Q: The target is a CsgD family DNA-binding transcriptional regulator from Aureimonas jatrophae: MQESQRRSEVELPTVEDMRTAWGMTPAESRLAVLMLKPMSLQDASRHLGISIETARTHLKALFAKTQTNRQAELVIRLLATARQ

The starting binder is a nanobody, numbered sequentially along its chain: QVQLVETGGGLVQAGGSLRLSCAASGRSASNLNFAWFRQAPGTEREFVALILYSGSPLYADSVKGRFVISRDNDKNMAYLQMNSLKSEDTAIYYCGAIRDVDNILLFLRGRIDYWGQGTQVTVSS

In silico complex, binder last:
């Protein structure tokens, strides 16, 4: 259940904030949004209509751009993205 | 198999500081990711801060800039330095830990493998 007044929650960054901060391609940003949800990479690839191999390629690019090498670190970095 | 013990709670005046510690012990107490949650009477337990084993932290918006989470991997300890305390920070503070963080958002929502018993922090005006 979402409550609009939860001050202790971590606000999600917008797609535009993430793209601007990290120089993502449109394809990479679509994956990044899904990585902020409780789904597997395989579920994300199905959602996007791409192969799992293509999703892994995007994920690897996201790792390089955010200077991370694990999905948990990537998500932390994305959640900490500065808002414009 | 893992036990978490919080220390450092107490009574402090508004504007003051406290430092909480969380000690992890037991089999498989290494390589944990730690989080602090808090709960005031009549409210849900809410996320405060987390720190991954790598040292990467994340903070709730309500404490950002005032609280600092840190860890000592050699001692299996996590710490929460709480500065500029306000009356709304009054709560029982719980240390939580999880080994595998495949989904950080579930971790933020309290999907925790191990919980401590909590330590009371009371901020008086």
């Amino acid at each position: 259940m979402q409550e609009s007044q939860r001050r202790s929650e971590v606000e999600l960054p917008t797609v535009e904030d993430m793209r601007t901060a990290w120089g993502m391609t449109p394809a990479e940003s679509r994956l990044a949004v899904l990585m902020l949800k409780p789904m597997s990479l395989q579920d994300a690839s199905r959602h996007l209509g791409i192969s799992i191999e293509t999703a892994r390629t995007h994920l690897k690019a996201l790792f390089a751009k955010t200077q991370t090498n694990r999905q948990a670190e990537l998500v932390i970095r994305l959640l900490a993205t500065a808002r414009q | 198999q893992v036990q978490l013990v919080e220390t450092g709670g107490g009574l402090v005046q508004a504007g003051g500081s406290l430092r909480l510690s969380c000690a992890a012990s037991g089999r498989s107490a290494s390589n944990l990711n730690f989080a602090w949650f808090r709960q005031a009477p009549g409210t849900e337990r809410e996320f405060v801060a987390l720190i991954l084993y790598s040292g990467s932290p994340l903070y709730a918006d309500s404490v950002k800039g005032r609280f600092v989470i840190s860890r000592d991997n050699d001692k299996n300890m996590a710490y929460l330095q709480m500065n500029s305390l306000k009356s709304e920070d009054t709560a029982i503070y719980y240390c939580g830990a999880i080994r595998d963080v495949d989904n950080i958002l579930l971790f933020l929502r309290g999907r925790i493998d191990y919980w401590g018993q909590g330590t009371q922090v009371t901020v008086s005006s």

Where do they meet?

A: The binder's CDR2 loop rests Leu52 and Leu58 on a hydrophobic patch formed by target Val10, Ala72, Ile76 and Leu79, while its Ser54 and Ser56 hydrogen-bond to target Glu73. CDR3 shares that patch and reaches target Val75 and Pro38. All structures and outcomes here are computed predictions, unconfirmed by experiment.

Q: What does the first trial, Phe34Tyr/Leu105Pro, do?

A: Predicted affinity decreases, so the starting sequence remains the working design. In CDR3, Leu105 lies against target Leu79, whereas proline only grazes target Leu36 and may constrain the loop. Position 34, in CDR1, makes no lasting contact either way.

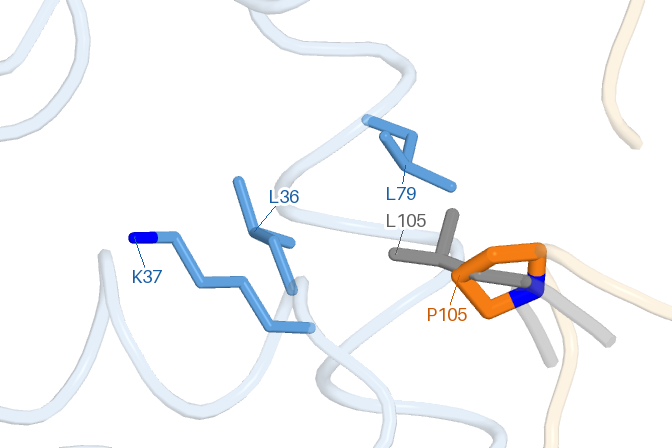
Leu105Pro near target Leu36, Lys37 and Leu79, with the old side chain gray, the new one orange and target residues blue. Each close-up shows one of several predicted models, with close polar atoms joined by dashes; some don't hold up in repeat predictions, and the text doesn't count them.

Q: How about Leu52Ala/Pro57Leu in CDR2?

A: It is inferior by the score. Leu52 covers target Ala72 and Ile76, and Pro57 skims the latter. Alanine plausibly gives up hydrophobic packing, but the variant cannot be placed reliably, so its contacts are unknown.

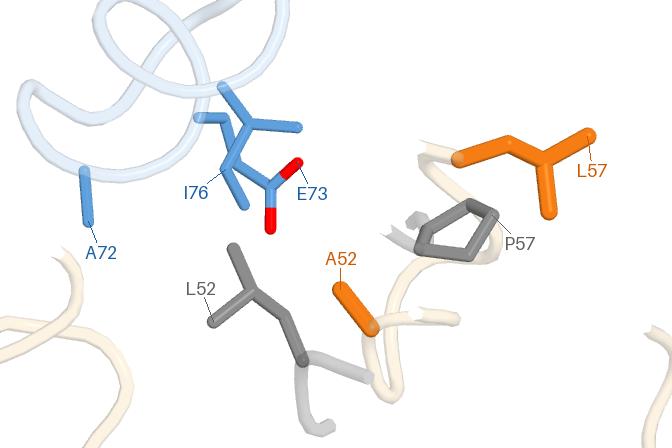
Leu52Ala/Pro57Leu beside target Ala72, Glu73 and Ile76.

Q: And Leu52Lys/Ile104Val?

A: That is expected to hurt greatly. No dependable binding arrangement emerges. Lysine would bring a charge onto target Ala72 and Ile76, while valine shortens the CDR3 side chain lying on target Val75 and Ile76. Either could contribute.

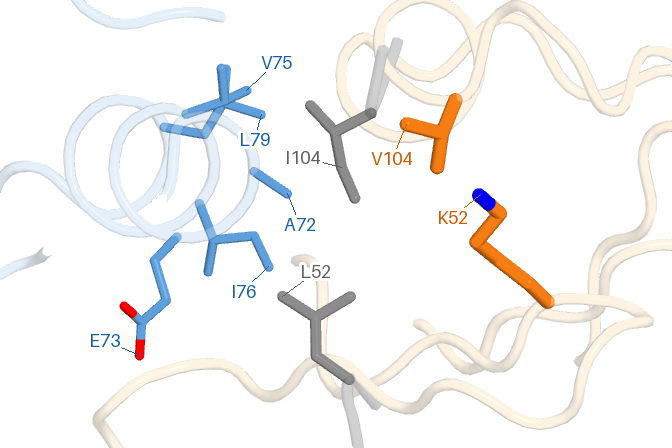
Leu52Lys/Ile104Val with target Ala72, Val75 and Ile76.

Q: What happens with Ser54Lys/Leu58Phe?

A: Predicted affinity decreases sharply, and the binder's placement is uncertain. Lysine removes the small hydroxyl that bonds to target Glu73, and a rigid ring may not fit where Leu58 nestles among target Val10, Ile76 and Leu79.

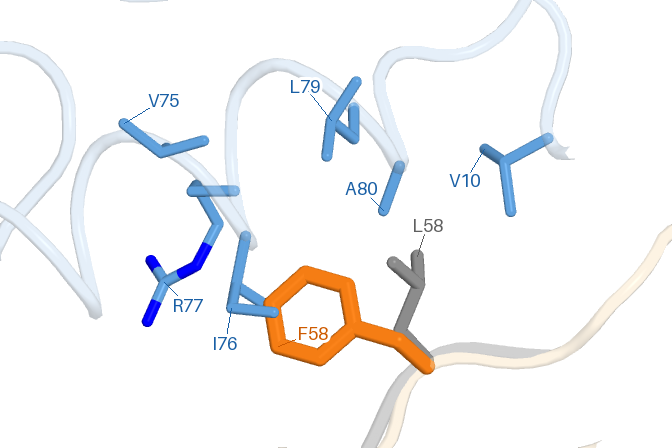
Leu58Phe, laid onto the earlier design's pose, near target Val10, Ile76 and Leu79.

Q: What about Ile104Val/Leu105Met?

A: It is predicted to boost binding greatly, and becomes the working design. Val104 keeps the packing on target Val75 and Ile76. Position 105 leaves target Leu79 for Leu36, Lys37, Pro38 and Val75, a surface that methionine's long, flexible chain may follow better. Hydrogen bonds also appear from the binder's Asp102 backbone to target Gln71, and from binder Asn103 to the target's Met39 backbone. Neither mutation earns sole credit, though valine's presence here points to Lys52 as the earlier problem.

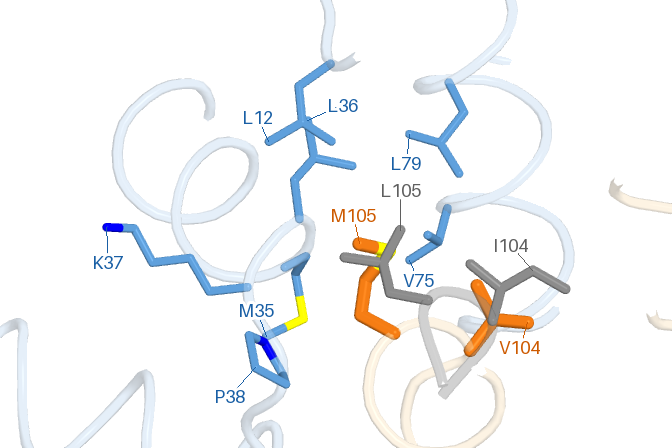
Ile104Val/Leu105Met with target Leu36, Lys37, Pro38 and Val75.

Q: From there, what does Met105Arg/Leu106Ser do?

A: It is expected to hurt. Arginine hydrogen-bonds to the target's Leu36 backbone but gives up methionine's broad packing, and serine loses leucine's hold on target Pro38 and Met39. The bond to target Gln71 also goes. New packing elsewhere, on target Ile76 and Ala80, apparently cannot compensate.

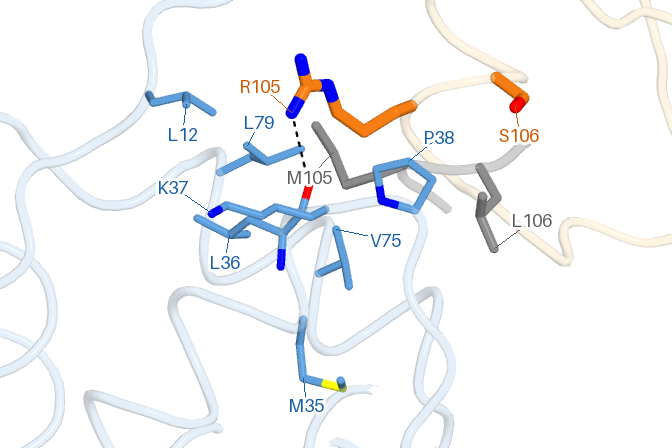
Met105Arg/Leu106Ser near target Leu36, Pro38 and Val75.

Q: And Ser56Phe/Leu106Ile?

A: That pair is far inferior by the score. Phe56 lies across target Glu73, Ile76 and Arg77 but cannot make serine's hydrogen bond to the glutamate, and covering a charge without a polar partner may be costly. Ile106 keeps target Pro38 but loses target Met39.

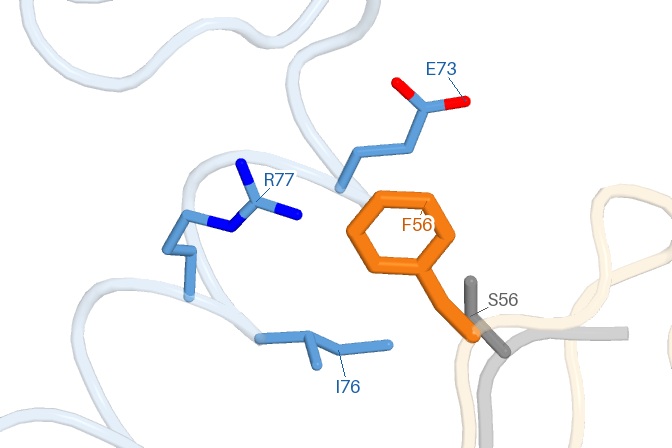
Ser56Phe against target Glu73, Ile76 and Arg77.

Q: How does Asn103Gly/Val104Leu fare?

A: It is predicted to diminish binding severely, with no trustworthy pose. Asn103 hydrogen-bonds to the target backbone at Met35, Lys37 and Met39, and glycine has no side chain to do that. Leucine may also crowd valine's seat on target Val75 and Ile76.

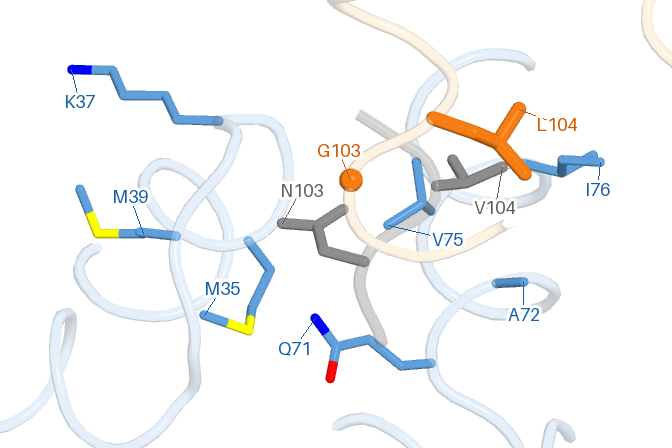
Asn103Gly/Val104Leu with target Met35, Lys37, Met39, Val75 and Ile76.

Q: What if the pair is Val101Ile/Asn103Gly?

A: Predicted affinity again decreases steeply. Gly103 loses those backbone bonds, and Ile101 only brushes target Ala72, where valine sits snugly. The binder shifts, and its Met105 leaves target Leu36 and Lys37. Glycine is common to both setbacks, suggesting that Asn103 anchors CDR3.

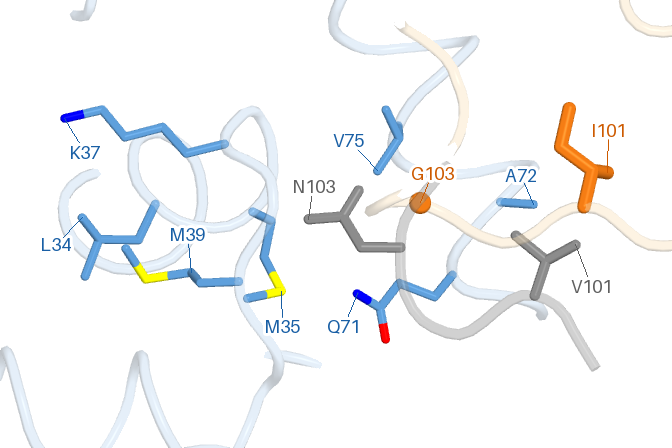
Val101Ile/Asn103Gly near target Met35, Lys37, Met39 and Ala72.

Q: What comes of Ala29Pro/Leu106Phe/Leu108Val/Arg109His?

A: Predicted affinity increases, and all four mutations enter the working design. Phe106 extends the packing on target Pro38 and Met39 to Ser40, plausibly because a broad ring suits that loop. His109 stays on target Pro38 but gives up arginine's salt bridge to target Glu9. Val108 only grazes target Val10, and position 29 in CDR1 remains out of contact. Binder Ala60 now meets target Glu9, and the binder's Asp102 backbone switches its bond from target Gln71 to Ala72. The contributions cannot be separated.

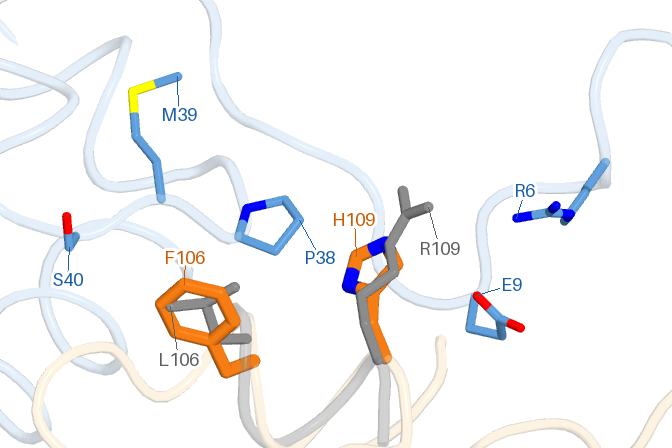
Leu106Phe and Arg109His with target Glu9, Pro38, Met39 and Ser40.

Q: And Asp102Val/Ile112Ala?

A: It is superior by the score, and both are carried forward. Val102 loses the backbone bond to target Ala72, and position 112 has no stable contact before or after, so local contacts do not explain the gain. The effect may be indirect: binder Leu52, Leu58 and Ser62 gain contacts with target Glu73, Ile76 and Glu9, respectively, while binder Asp61 releases target Val10 and Glu11.

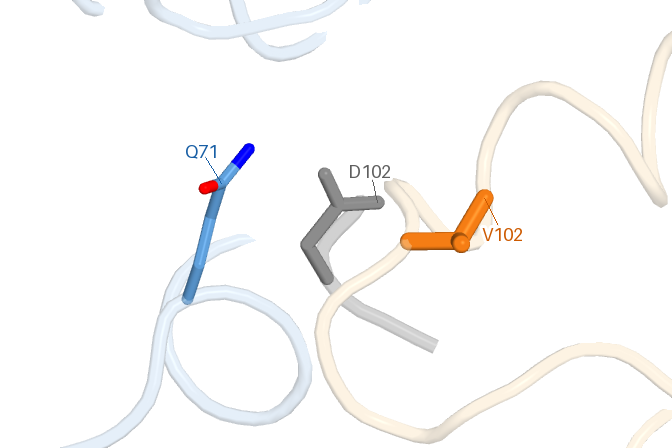
Asp102Val beside target Gln71.

Q: What does Val104Phe/Val108Tyr do to that design?

A: It is expected to hurt badly. Phe104 spreads from target Val75 onto Ile76 and Leu79, but the binder moves. Tyr108 only skims target Ser8 and Val10, whereas Val108 now sits against the latter in the working design. Framework Phe47 loses target Val10 too. The rings may be too bulky for the original fit.

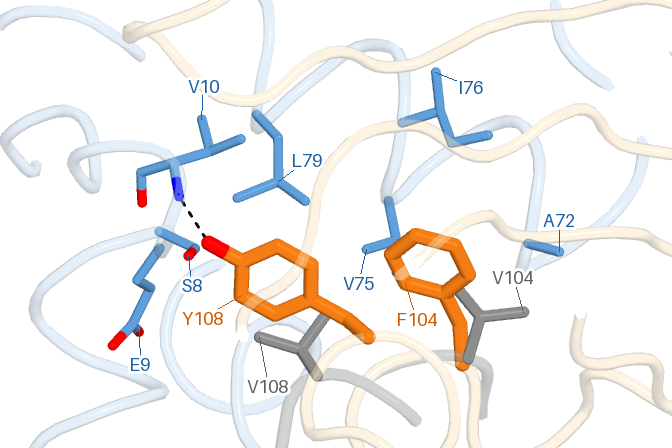
Val104Phe/Val108Tyr near target Val10, Val75, Ile76 and Leu79.

Q: How about Asp100Leu/Met105Tyr?

A: This is predicted to diminish binding greatly. Leucine removes Asp100's salt bridge with target Arg70, and tyrosine rests on target Pro38 in place of Leu36, Lys37 and Val75. The pose changes, and binder Ser62 loses its bonds to target Glu9. Both lost charge pairing and poorer fit are plausible causes.

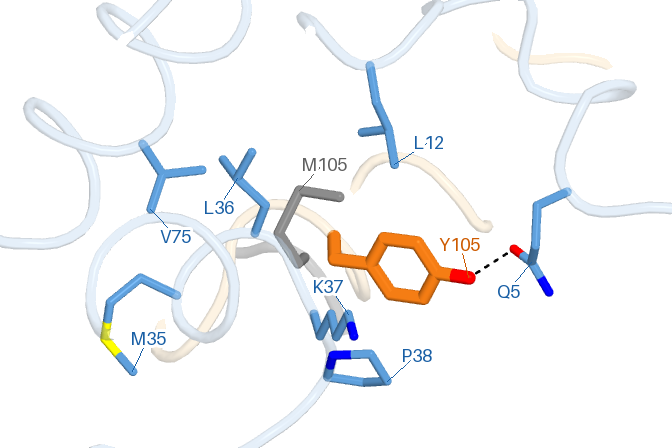
Met105Tyr with target Leu36, Lys37, Pro38 and Val75.

Q: And Ser54Lys/Leu58Tyr?

A: By the score it is far inferior, and no reliable complex is predicted. It replaces both the serine bonded to target Glu73 and the leucine on target Val10, Ile76 and Leu79. As before, lysine arrives together with an aromatic ring, so the blame cannot be divided.

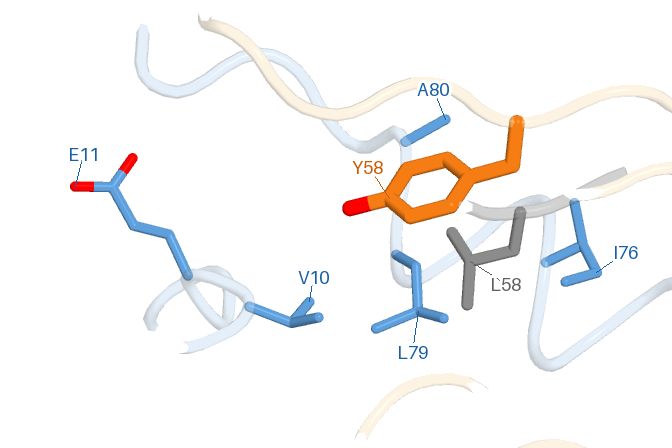
Leu58Tyr near target Val10, Ile76 and Leu79.

Q: What is the outcome of Phe34Tyr/Phe106Leu?

A: A large decrease in predicted affinity. Leu106 keeps target Pro38 but loses target Met39, and binder Asp61 and Ser62 let go of target Glu9. That fits a preference for phenylalanine at 106, although Tyr34, which makes no stable target contact, could disturb the binder internally.

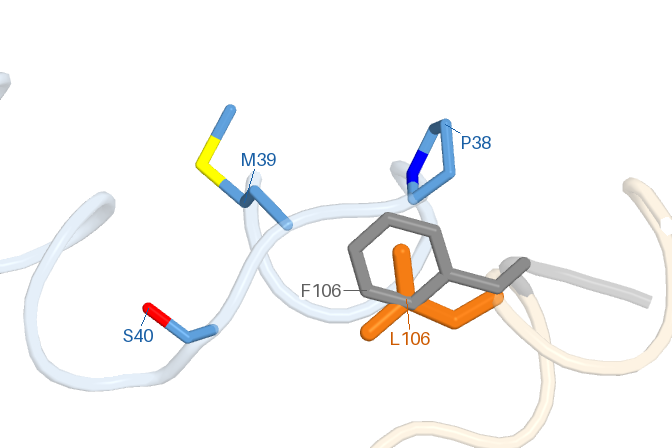
Phe106Leu beside target Pro38, Met39 and Ser40.

Q: What about Asn103Gly/Val104Leu/Val108Leu/His109Arg?

A: These mutations are expected to hurt severely. Gly103 forfeits the bonds to the target backbone, Arg109 loses histidine's contact with target Pro38, and Leu108 only brushes target Val10 and Leu79. Leu104 adds target Ile76, but in a displaced pose. The result again fits an anchoring role for Asn103 without isolating it.

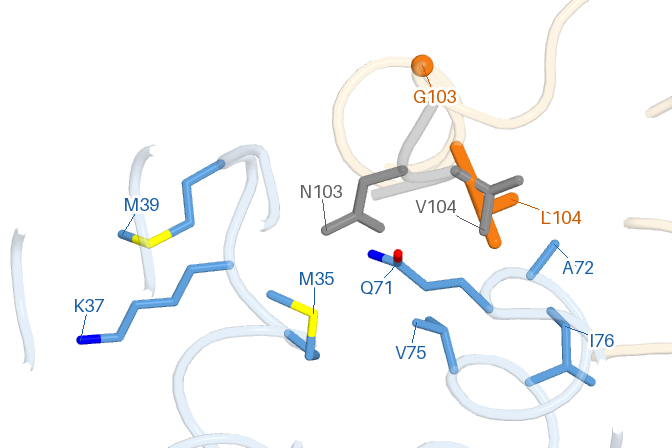
Asn103Gly and Val104Leu with target Met35, Lys37, Met39, Val75 and Ile76.

Q: And Phe34Tyr/Met105Pro/Phe106Leu/His109Arg?

A: Predicted affinity decreases greatly. Pro105 retains target Leu36 and Lys37 but no longer reaches target Val75. Leu106 loses target Met39, and Arg109 trades target Pro38 for glancing contacts with Glu9, Val10 and Leu12. The binder shifts and its Ser56 loses target Glu73, suggesting that reduced CDR3 packing may unsettle CDR2 as well.

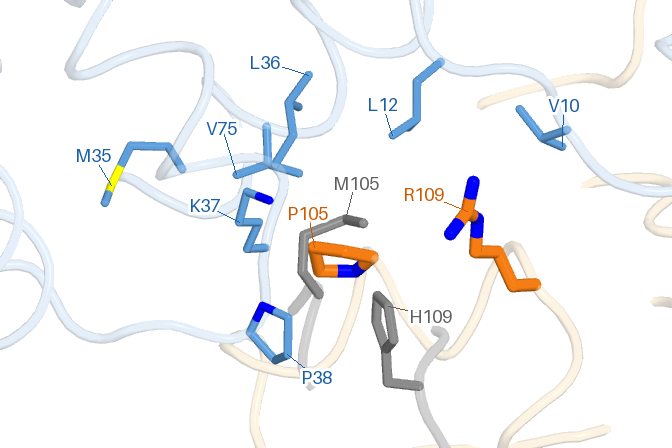
Met105Pro and His109Arg near target Val10, Leu36, Lys37, Pro38 and Val75.

Q: Which design is best overall?

A: The one carrying Ala29Pro/Asp102Val/Ile104Val/Leu105Met/Leu106Phe/Leu108Val/Arg109His/Ile112Ala. It is far superior to the start by the score, and its interface is predicted with confidence.

Its sequence is: QVQLVETGGGLVQAGGSLRLSCAASGRSPSNLNFAWFRQAPGTEREFVALILYSGSPLYADSVKGRFVISRDNDKNMAYLQMNSLKSEDTAIYYCGAIRDVVNVMFFVHGRADYWGQGTQVTVSS

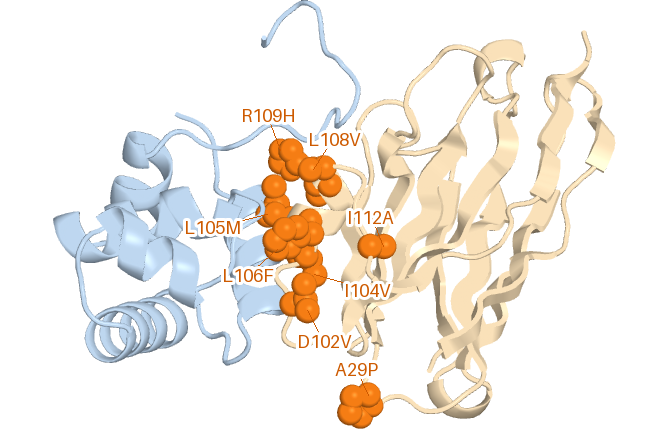
The final complex, with the target pale blue, the binder pale orange and side chains that differ from the start as orange spheres.

Q: So what does this target want from a binder?

A: The predictions favor closely fitted hydrophobic packing held by polar anchors. On the binder, that means leucines at 52 and 58 over the patch around target Ile76, compact valines at 104 and 108 on target Val75 and Val10, flexible Met105 between target Leu36 and Val75, and the rings of Phe106 and His109 on target Pro38. The favored anchors are Ser54 and Ser56 for target Glu73, Asp100 for target Arg70, and Asn103 for the target backbone at Met35, Lys37 and Met39, with framework Asp61 and Ser62 holding target Glu9.

Because the mutations come in groups, each preference is an inference. With that caution, the predictions favor avoiding glycine at binder position 103, alanine or lysine at 52, lysine at 54, tyrosine at 34, proline or arginine at 105, and aromatic bulk at 56, 58, 104, 105 or 108.